# Side-chain swaps in a nanobody against a HicA family toxin

The target was a type II toxin-antitoxin HicA family toxin from Prevotella intermedia: MFAYMWHLCYLCIVDKTKEFFKFMKYNQLYKELRKAGCLLTQHGAEHDEWSNPSTGAKIRIPRHGSHEVKTGLLKKIYKVLLGQ

The starting binder was a 119-residue nanobody: EVQLLESGGGLVQPGGSLRLSCAASGRISSDFLLAWFRQAPGKERELVSEIDSDGDIDYADSVKGRFTISRDNSKNTLYLQMNSLKPEDTAVYYCNALDLSGDRLQDYWGQGTLVTVSS

Co-folded model of the target and the binder:
């Protein structure tokens, strides 16, 4: 019984990690970028500039707070700003 | 518009404590992300701690267990209790408020307060 419950908890943790990336909202992305050392550096009409001052990397990110970030864009942002 | 003013910085010996305050003027809504940043000489500004609208708190690894962020909504004030201070904590400390309401994404910064940890 306990081994079965442990396996269920492990699978739930893995599934939540995948869903976190699938369903990350822009407001959560902004929080994660700040934790990683990036800062909002310039406002635009519908996009804002985010910068990593440690590397000088910059990217423009849509200002859509409550919307979900598409996975492709999310991967690009992490690669550009954080080398991931 | 929000204006932020930090206070409580000073000179303290290693192992000592300080409490920073950040008084806010203007509208602070529940959708603001409130934070402390610091910048040591010759280094980049770094996040020290933040508290979101749900009360979720994050700390930089270098300050976990030593620093405590808190807020007092009745006084419109953000605090940072700094214990067990080390020379590496020497920096200008900045209060920050990030307005996430209505897709505004507007941040506000204080002028900073200097903390020096030295024997």
């Amino acid at each position: 019984m306990f081994a079965y419950m442990w396996h269920l908890c492990y699978l739930c943790i893995v599934d939540k990690t995948k869903e976190f990336f699938k369903f990350m909202k822009y407001n959560q992305l902004y929080k994660e970028l700040r934790k990683a050392g990036c800062l909002l550096t310039q406002h635009g009409a519908e996009h804002d500039e985010w910068s990593n001052p440690s590397t000088g990397a910059k990217i423009r990110i849509p200002r859509h707070g409550s919307h979900e970030v598409k996975t492709g864009l999310l991967k690009k942002i992490y690669k550009v700003l954080l080398g991931q | 518009e929000v204006q932020l003013l930090e206070s409580g910085g000073g000179l303290v010996q290693p192992g000592g404590s300080l409490r920073l305050s950040c008084a806010a003027s203007g509208r602070i809504s529940s959708d603001f992300l409130l934070a402390w940043f610091r910048q040591a000489p010759g280094k980049e500004r770094e996040l020290v701690s933040e508290i979101d609208s749900d009360g979720d708190i994050d700390y930089a690894d270098s300050v976990k267990g030593r620093f405590t962020i808190s807020r007092d909504n009745s006084k419109n004030t953000l605090y940072l209790q700094m214990n067990s201070l080390k020379p590496e904590d020497t920096a200008v400390y900045y209060c920050n408020a990030l307005d996430l309401s209505g897709d505004r994404l507007q941040d506000y910064w204080g002028q900073g307060t200097l903390v020096t940890v030295s024997s």

The site took in the target's helical residues Asn27, Tyr30, Lys31, Arg34 and Lys35, strand residues Leu39, Leu40, His43, Asp48 and Trp50, and loop residues Pro53, Arg63, His64 and Gly65. At the start, acidic side chains in the binder's CDR2 paired with the helix's basic ones, CDR3 reached from the helix to the loop around His64, and framework residues added packing.

All structures and binding effects here were computed from modelled interfaces, not measured. Numbering runs sequentially along each chain, without an antibody scheme. Each variant was compared with the parent sequence, meaning the best design up to then.

## Aspartate 107 to glutamate

The binder bearing the swap of aspartate 107 to glutamate was predicted to hold the target about as well as the parent sequence. In CDR3, Asp107 had only grazed the target's Leu40. The longer glutamate packed against it and formed a salt bridge with the target's Arg34, but these contacts brought no clear benefit, and the swap was not kept.

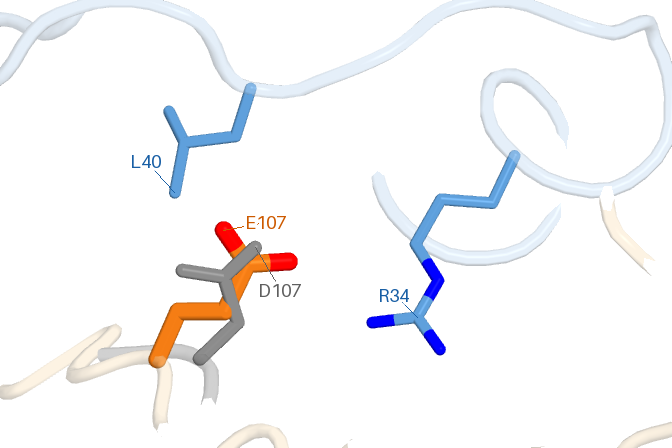
Aspartate 107 to glutamate beside Arg34 and Leu40, with the old side chain gray, the new one orange and target residues blue. Here and below, any dashes link polar atoms that lie close in one sampled model; the text counts only contacts that most of the models share.

## Aspartate 58 to tyrosine

For aspartate 58 to tyrosine, the predicted outcome was a gain of affinity. This CDR2 aspartate had both packed against the target's Lys35 and formed a salt bridge with it; tyrosine kept only the packing. A broad ring lying along the lysine's hydrocarbon stem may have been worth more than a charge pair competing with water. Tyr58 was carried forward.

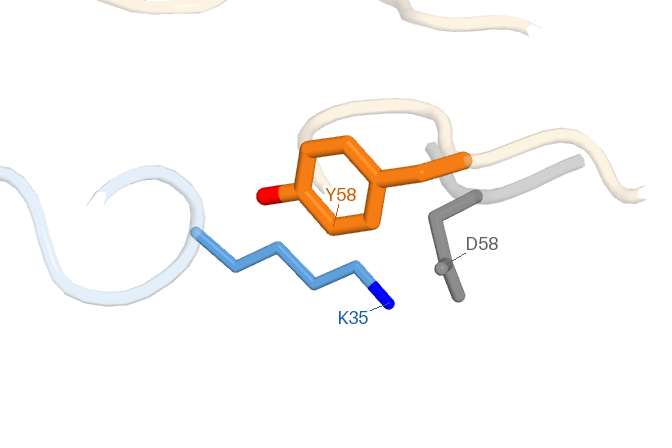
Aspartate 58 to tyrosine beside the target's Lys35.

## Serine 29 to aspartate

Changing serine 29 to aspartate left modelled binding about where it was. Neither side chain at this CDR1 position made lasting contact with the target, so the added charge apparently had no partner. Ser29 stayed.

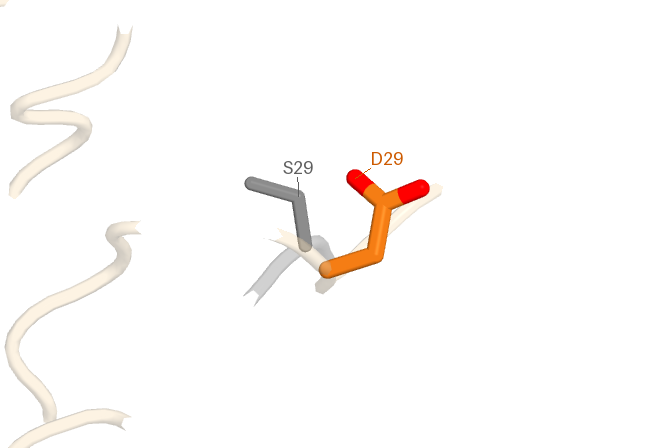
Serine 29 to aspartate, with no target residue near enough to draw.

## Leucine 105 to phenylalanine

The leucine 105 to phenylalanine variant probably bound far less strongly, by the prediction. Leu105 in CDR3 had nestled among the target's Tyr30, Leu40, Trp50 and Arg63, whereas the variant could not be placed reliably. Phenylalanine is also hydrophobic, so its larger, flatter shape was the likely difficulty. Leucine was retained.

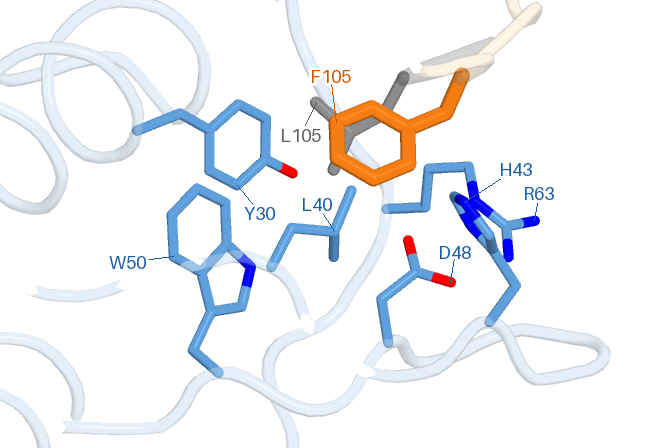
Leucine 105 to phenylalanine, overlaid on the parent's pose, with the target's Tyr30, Leu40, Trp50 and Arg63.

## Leucine 98 to glycine

Swapping leucine 98 to glycine was predicted to make the binder far less potent at binding the target. This CDR3 leucine had rested against the target's Arg34, and without it no dependable binding arrangement emerged. Glycine removes the packing surface and loosens the backbone, and either could have mattered. The swap was dropped.

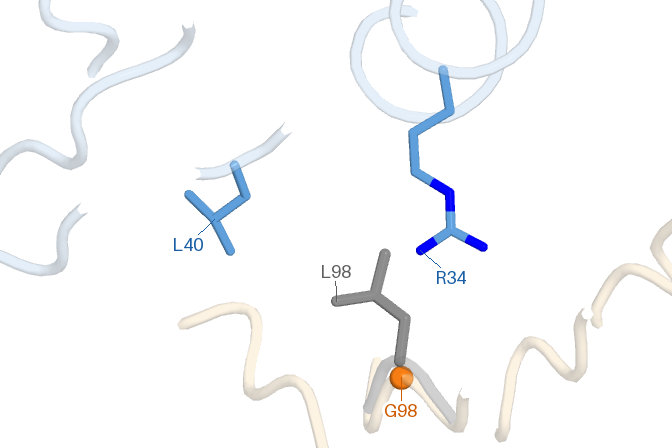
Leucine 98 to glycine, overlaid on the parent's pose, near the target's Arg34 and Leu40.

## Leucine 98 to glutamate

With leucine 98 changed to glutamate, the binder was expected to stick far worse than the parent sequence. An acid beside the target's Arg34 might have offered a salt bridge, but the model settled on no convincing complex. Taken with the glycine result, this suggested that the position needed nonpolar bulk against the arginine. Leu98 remained.

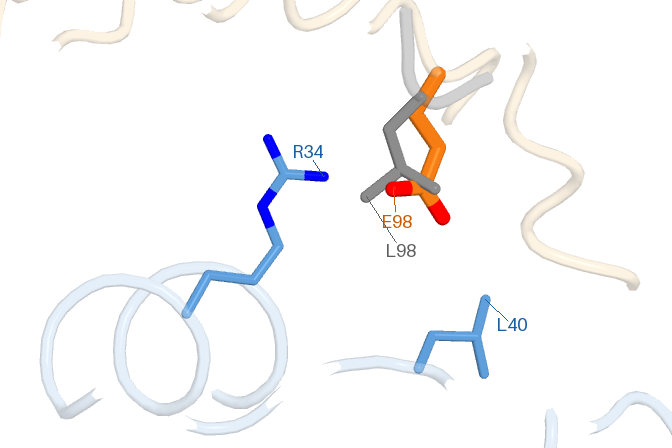
Leucine 98 to glutamate, overlaid on the parent's pose, near the target's Arg34 and Leu40.

## Asparagine 96 to tyrosine, aspartate 103 to glutamate, aspartate 107 to histidine

For asparagine 96 to tyrosine, aspartate 103 to glutamate and aspartate 107 to histidine together, the forecast was a large loss of affinity. All lay in CDR3. Asn96 had hydrogen-bonded to the target's Arg34, Asp103 had packed on His64 and bonded to the Gly65 backbone, and Asp107 had brushed Leu40 and His43. The variant's placement was uncertain, no single swap could be blamed, and none was kept.

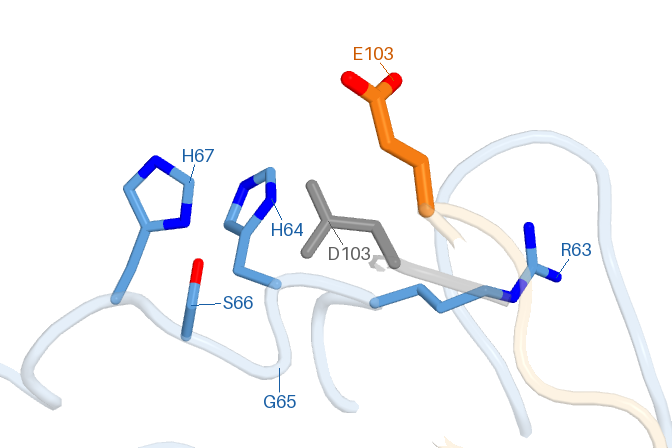
Aspartate 103 to glutamate, overlaid on the parent's pose, beside the target's Arg63 to His67.

## Aspartate 107 to glutamate, alongside Tyr58

Introducing aspartate 107 to glutamate into the parent sequence that now carried Tyr58 improved predicted binding. As before, a glancing contact gave way to packing on the target's Leu40 and a salt bridge with Arg34. The extra reach plausibly helped, though these contacts did not explain why the same swap had been neutral earlier. Glu107 was adopted.

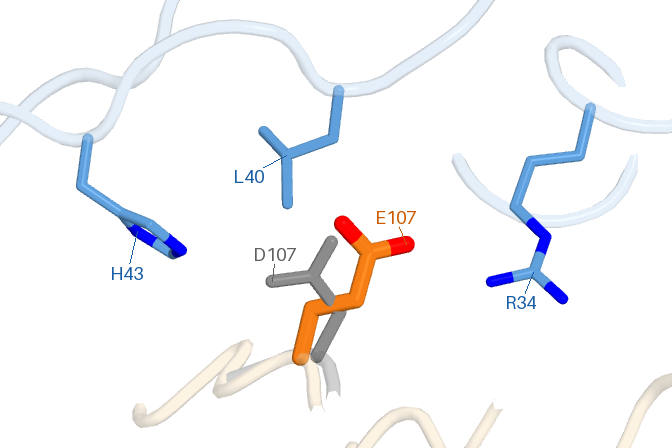
Aspartate 107 to glutamate with the target's Arg34, Leu40 and His43.

## Leucine 33 to aspartate, tyrosine 58 to phenylalanine

The variant combining leucine 33 to aspartate with tyrosine 58 to phenylalanine was computed to bind much less strongly. Leu33 in CDR1 had lightly touched the target's Lys31 and Arg34, and Tyr58 had packed on Lys35; the variant had no trustworthy fit. Placing a charge near the acidic CDR2 seemed the harsher change, but loss of the tyrosine hydroxyl was not tested separately. Both swaps were discarded.

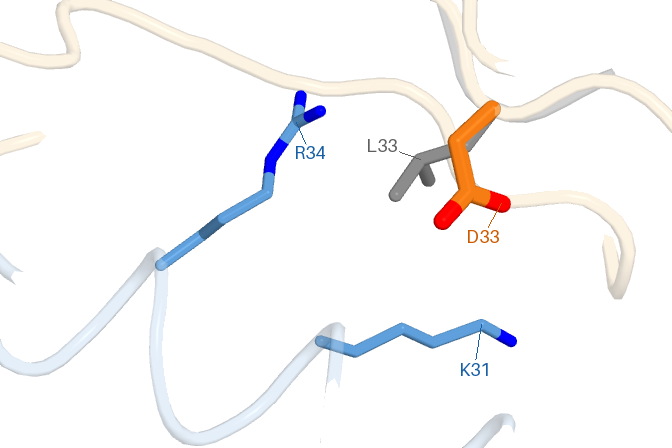
Leucine 33 to aspartate, overlaid on the parent's pose, near the target's Lys31 and Arg34.

## Asparagine 96 to leucine

Asparagine 96 to leucine rendered the binder far less potent in the model. The asparagine had hydrogen-bonded to the target's Arg34, which a leucine side chain, though similar in size, cannot do. No reliable complex was found. A need for a small polar partner here would also fit the earlier variant containing Tyr96. Asn96 stayed.

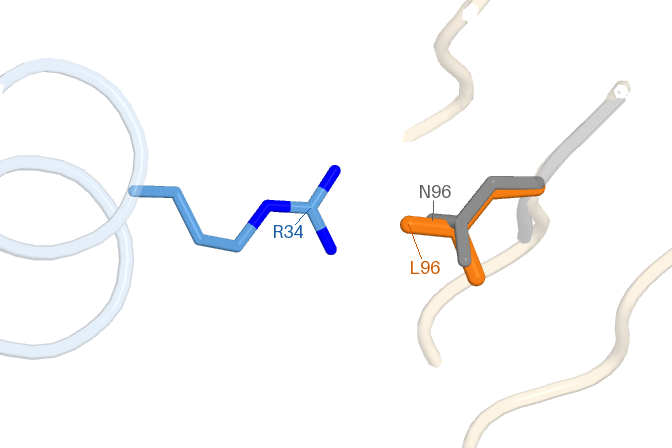
Asparagine 96 to leucine, overlaid on the parent's pose, beside the target's Arg34.

## Glutamate 50 to tryptophan, leucine 100 to threonine

The binder bearing glutamate 50 to tryptophan and leucine 100 to threonine was predicted to grip far worse than the parent sequence. Glu50 in CDR2 had formed a salt bridge with the target's Arg34, while Leu100 in CDR3 had packed on Asn27 and made a backbone hydrogen bond to it. How the variant would sit was unresolved. Lost charge, added bulk or reduced packing could each have contributed, and neither swap was retained.

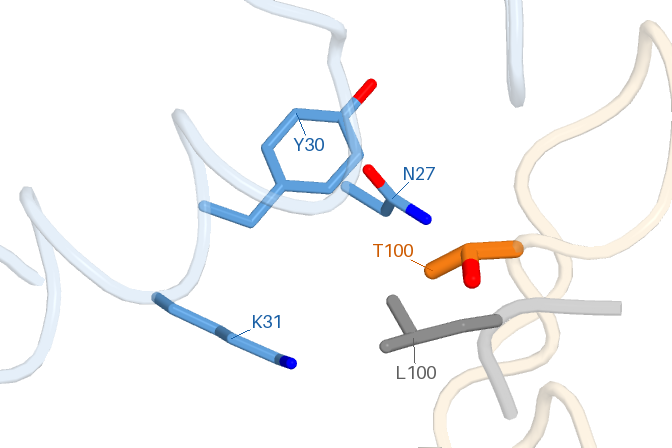
Leucine 100 to threonine near the target's Asn27, Tyr30 and Lys31.

## Isoleucine 28 to threonine, aspartate 56 to asparagine, glutamine 106 to arginine

For isoleucine 28 to threonine, aspartate 56 to asparagine and glutamine 106 to arginine, the computed result was a gain of affinity. Positions 28 in CDR1 and 56 in CDR2 had no persistent target contact before or after. In CDR3, Gln106 had skimmed the target's His43, and Arg106 held no regular contact. The contacts did not account for the gain, and all three swaps went forward together.

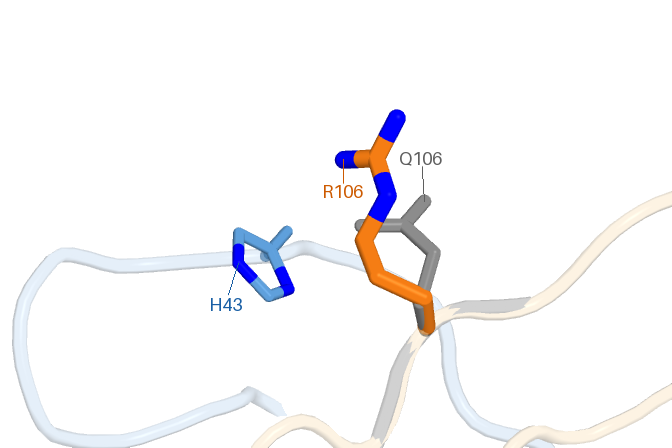
Glutamine 106 to arginine near the target's His43.

## Tyrosine 58 to aspartate

Returning tyrosine 58 to aspartate caused a large loss of predicted binding. The aspartate still packed on the target's Lys35 and restored the salt bridge, while elsewhere the binder's Asp103 lost its packing on His64. Both directions of this swap therefore favored the ring over the charge pair, and Tyr58 was kept.

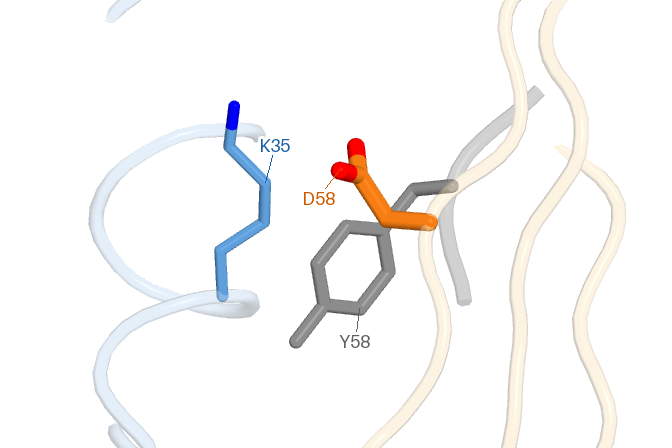
Tyrosine 58 to aspartate beside the target's Lys35.

## Aspartate 52 to glutamate

The aspartate 52 to glutamate variant was expected to bind about as strongly as the parent sequence. Glutamate preserved this CDR2 position's salt bridge with the target's Lys31 and added packing on it, while the binder's Leu33 lost its own packing there. The binder's Asp103 also gained hydrogen bonds to the target's Ser66. Either acid seemed able to serve the lysine, and Asp52 remained.

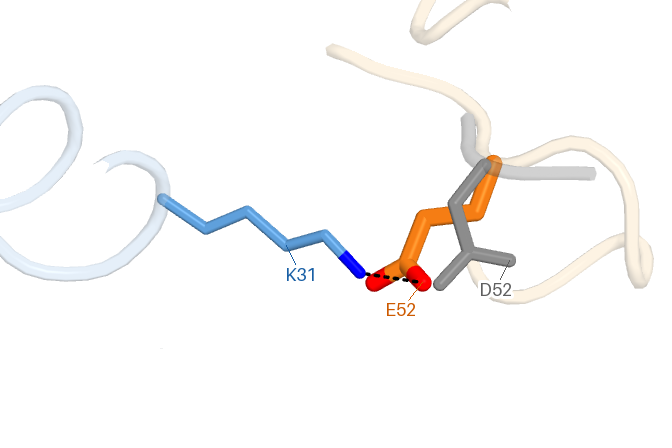
Aspartate 52 to glutamate beside the target's Lys31.

## Tyrosine 58 to tryptophan, aspartate 103 to glycine, leucine 105 to methionine

Together, tyrosine 58 to tryptophan, aspartate 103 to glycine and leucine 105 to methionine made the binder far less potent by prediction. Tyr58 had packed on the target's Lys35, Asp103 had engaged Arg63, His64 and the Gly65 backbone, and Leu105 had packed against Tyr30, Leu40 and Arg63. With all these altered, no credible arrangement emerged, and the cause could not be narrowed down. The set was dropped.

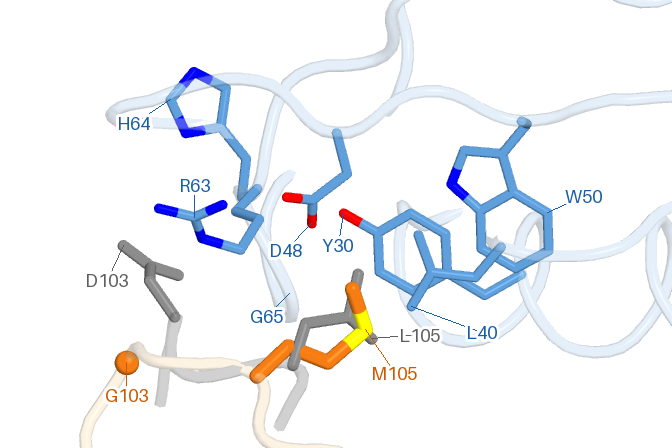
Leucine 105 to methionine and aspartate 103 to glycine, overlaid on the parent's pose, with the target's Tyr30, Leu40, Trp50 and Arg63 to Gly65.

## Arginine 104 to serine, glutamate 107 to asparagine

The binder carrying arginine 104 to serine and glutamate 107 to asparagine was predicted to hold the target better than the parent sequence. In CDR3, Arg104 had only brushed the target's His43 and Arg63, whereas Ser104 made a backbone hydrogen bond to His43. Asn107 gave up the salt bridge with Arg34, merely grazing it and Leu40, and the binder's Asp103 lost its packing on His64. Removing a bulky positive residue near Arg63 may have outweighed these losses, though neither swap was tested alone. Both were kept.

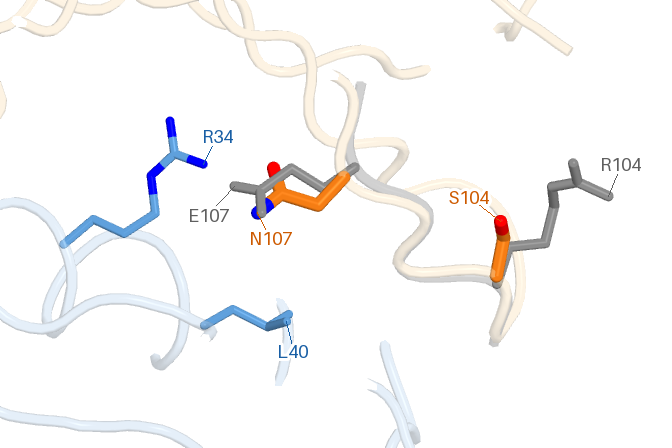
Glutamate 107 to asparagine and arginine 104 to serine, with the target's Arg34 and Leu40.

## The resulting design

The best design overall was this sequence: EVQLLESGGGLVQPGGSLRLSCAASGRTSSDFLLAWFRQAPGKERELVSEIDSDGNIYYADSVKGRFTISRDNSKNTLYLQMNSLKPEDTAVYYCNALDLSGDSLRNYWGQGTLVTVSS

It differed from the start by Thr28, Asn56, Tyr58, Ser104, Arg106 and Asn107. Its predicted binding was far better than the starting binder's, and its interface was modelled with confidence. In this complex Arg106 packed on and hydrogen-bonded to the target's His43, and Asp103 made a backbone hydrogen bond to Arg63.

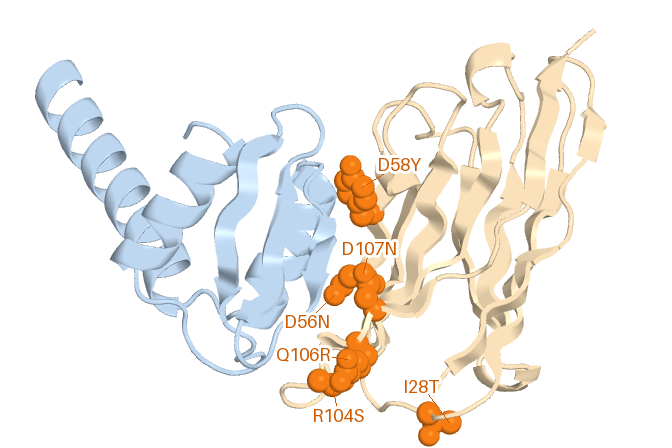
The whole final complex, with the target pale blue, the binder pale orange and side chains that differ from the start as orange spheres.

## What this target wants from a binder

The predictions favored surrounding the target's Arg34 with a hydrogen-bonding asparagine at binder position 96 and a nonpolar leucine at 98. They favored leucine at 105 against the target's Tyr30, Leu40 and Arg63, and tyrosine over aspartate at 58 against Lys35. Either acid at 52 suited the target's Lys31. The binder's framework residues Phe37, Glu44 and Leu47 supplied further packing but were never varied.

Serine at 104 with asparagine at 107 was favored as a pair, so the salt bridge from 107 appeared dispensable. The clearest swaps to avoid were phenylalanine at 105, glycine or glutamate at 98, leucine at 96 and a return to aspartate at 58. Changes at 33, 50, 100 and 103 fared badly only in combinations, leaving their individual needs open. Although the site was rich in basic residues, the predictions often preferred well-fitted packing against them to another opposing charge.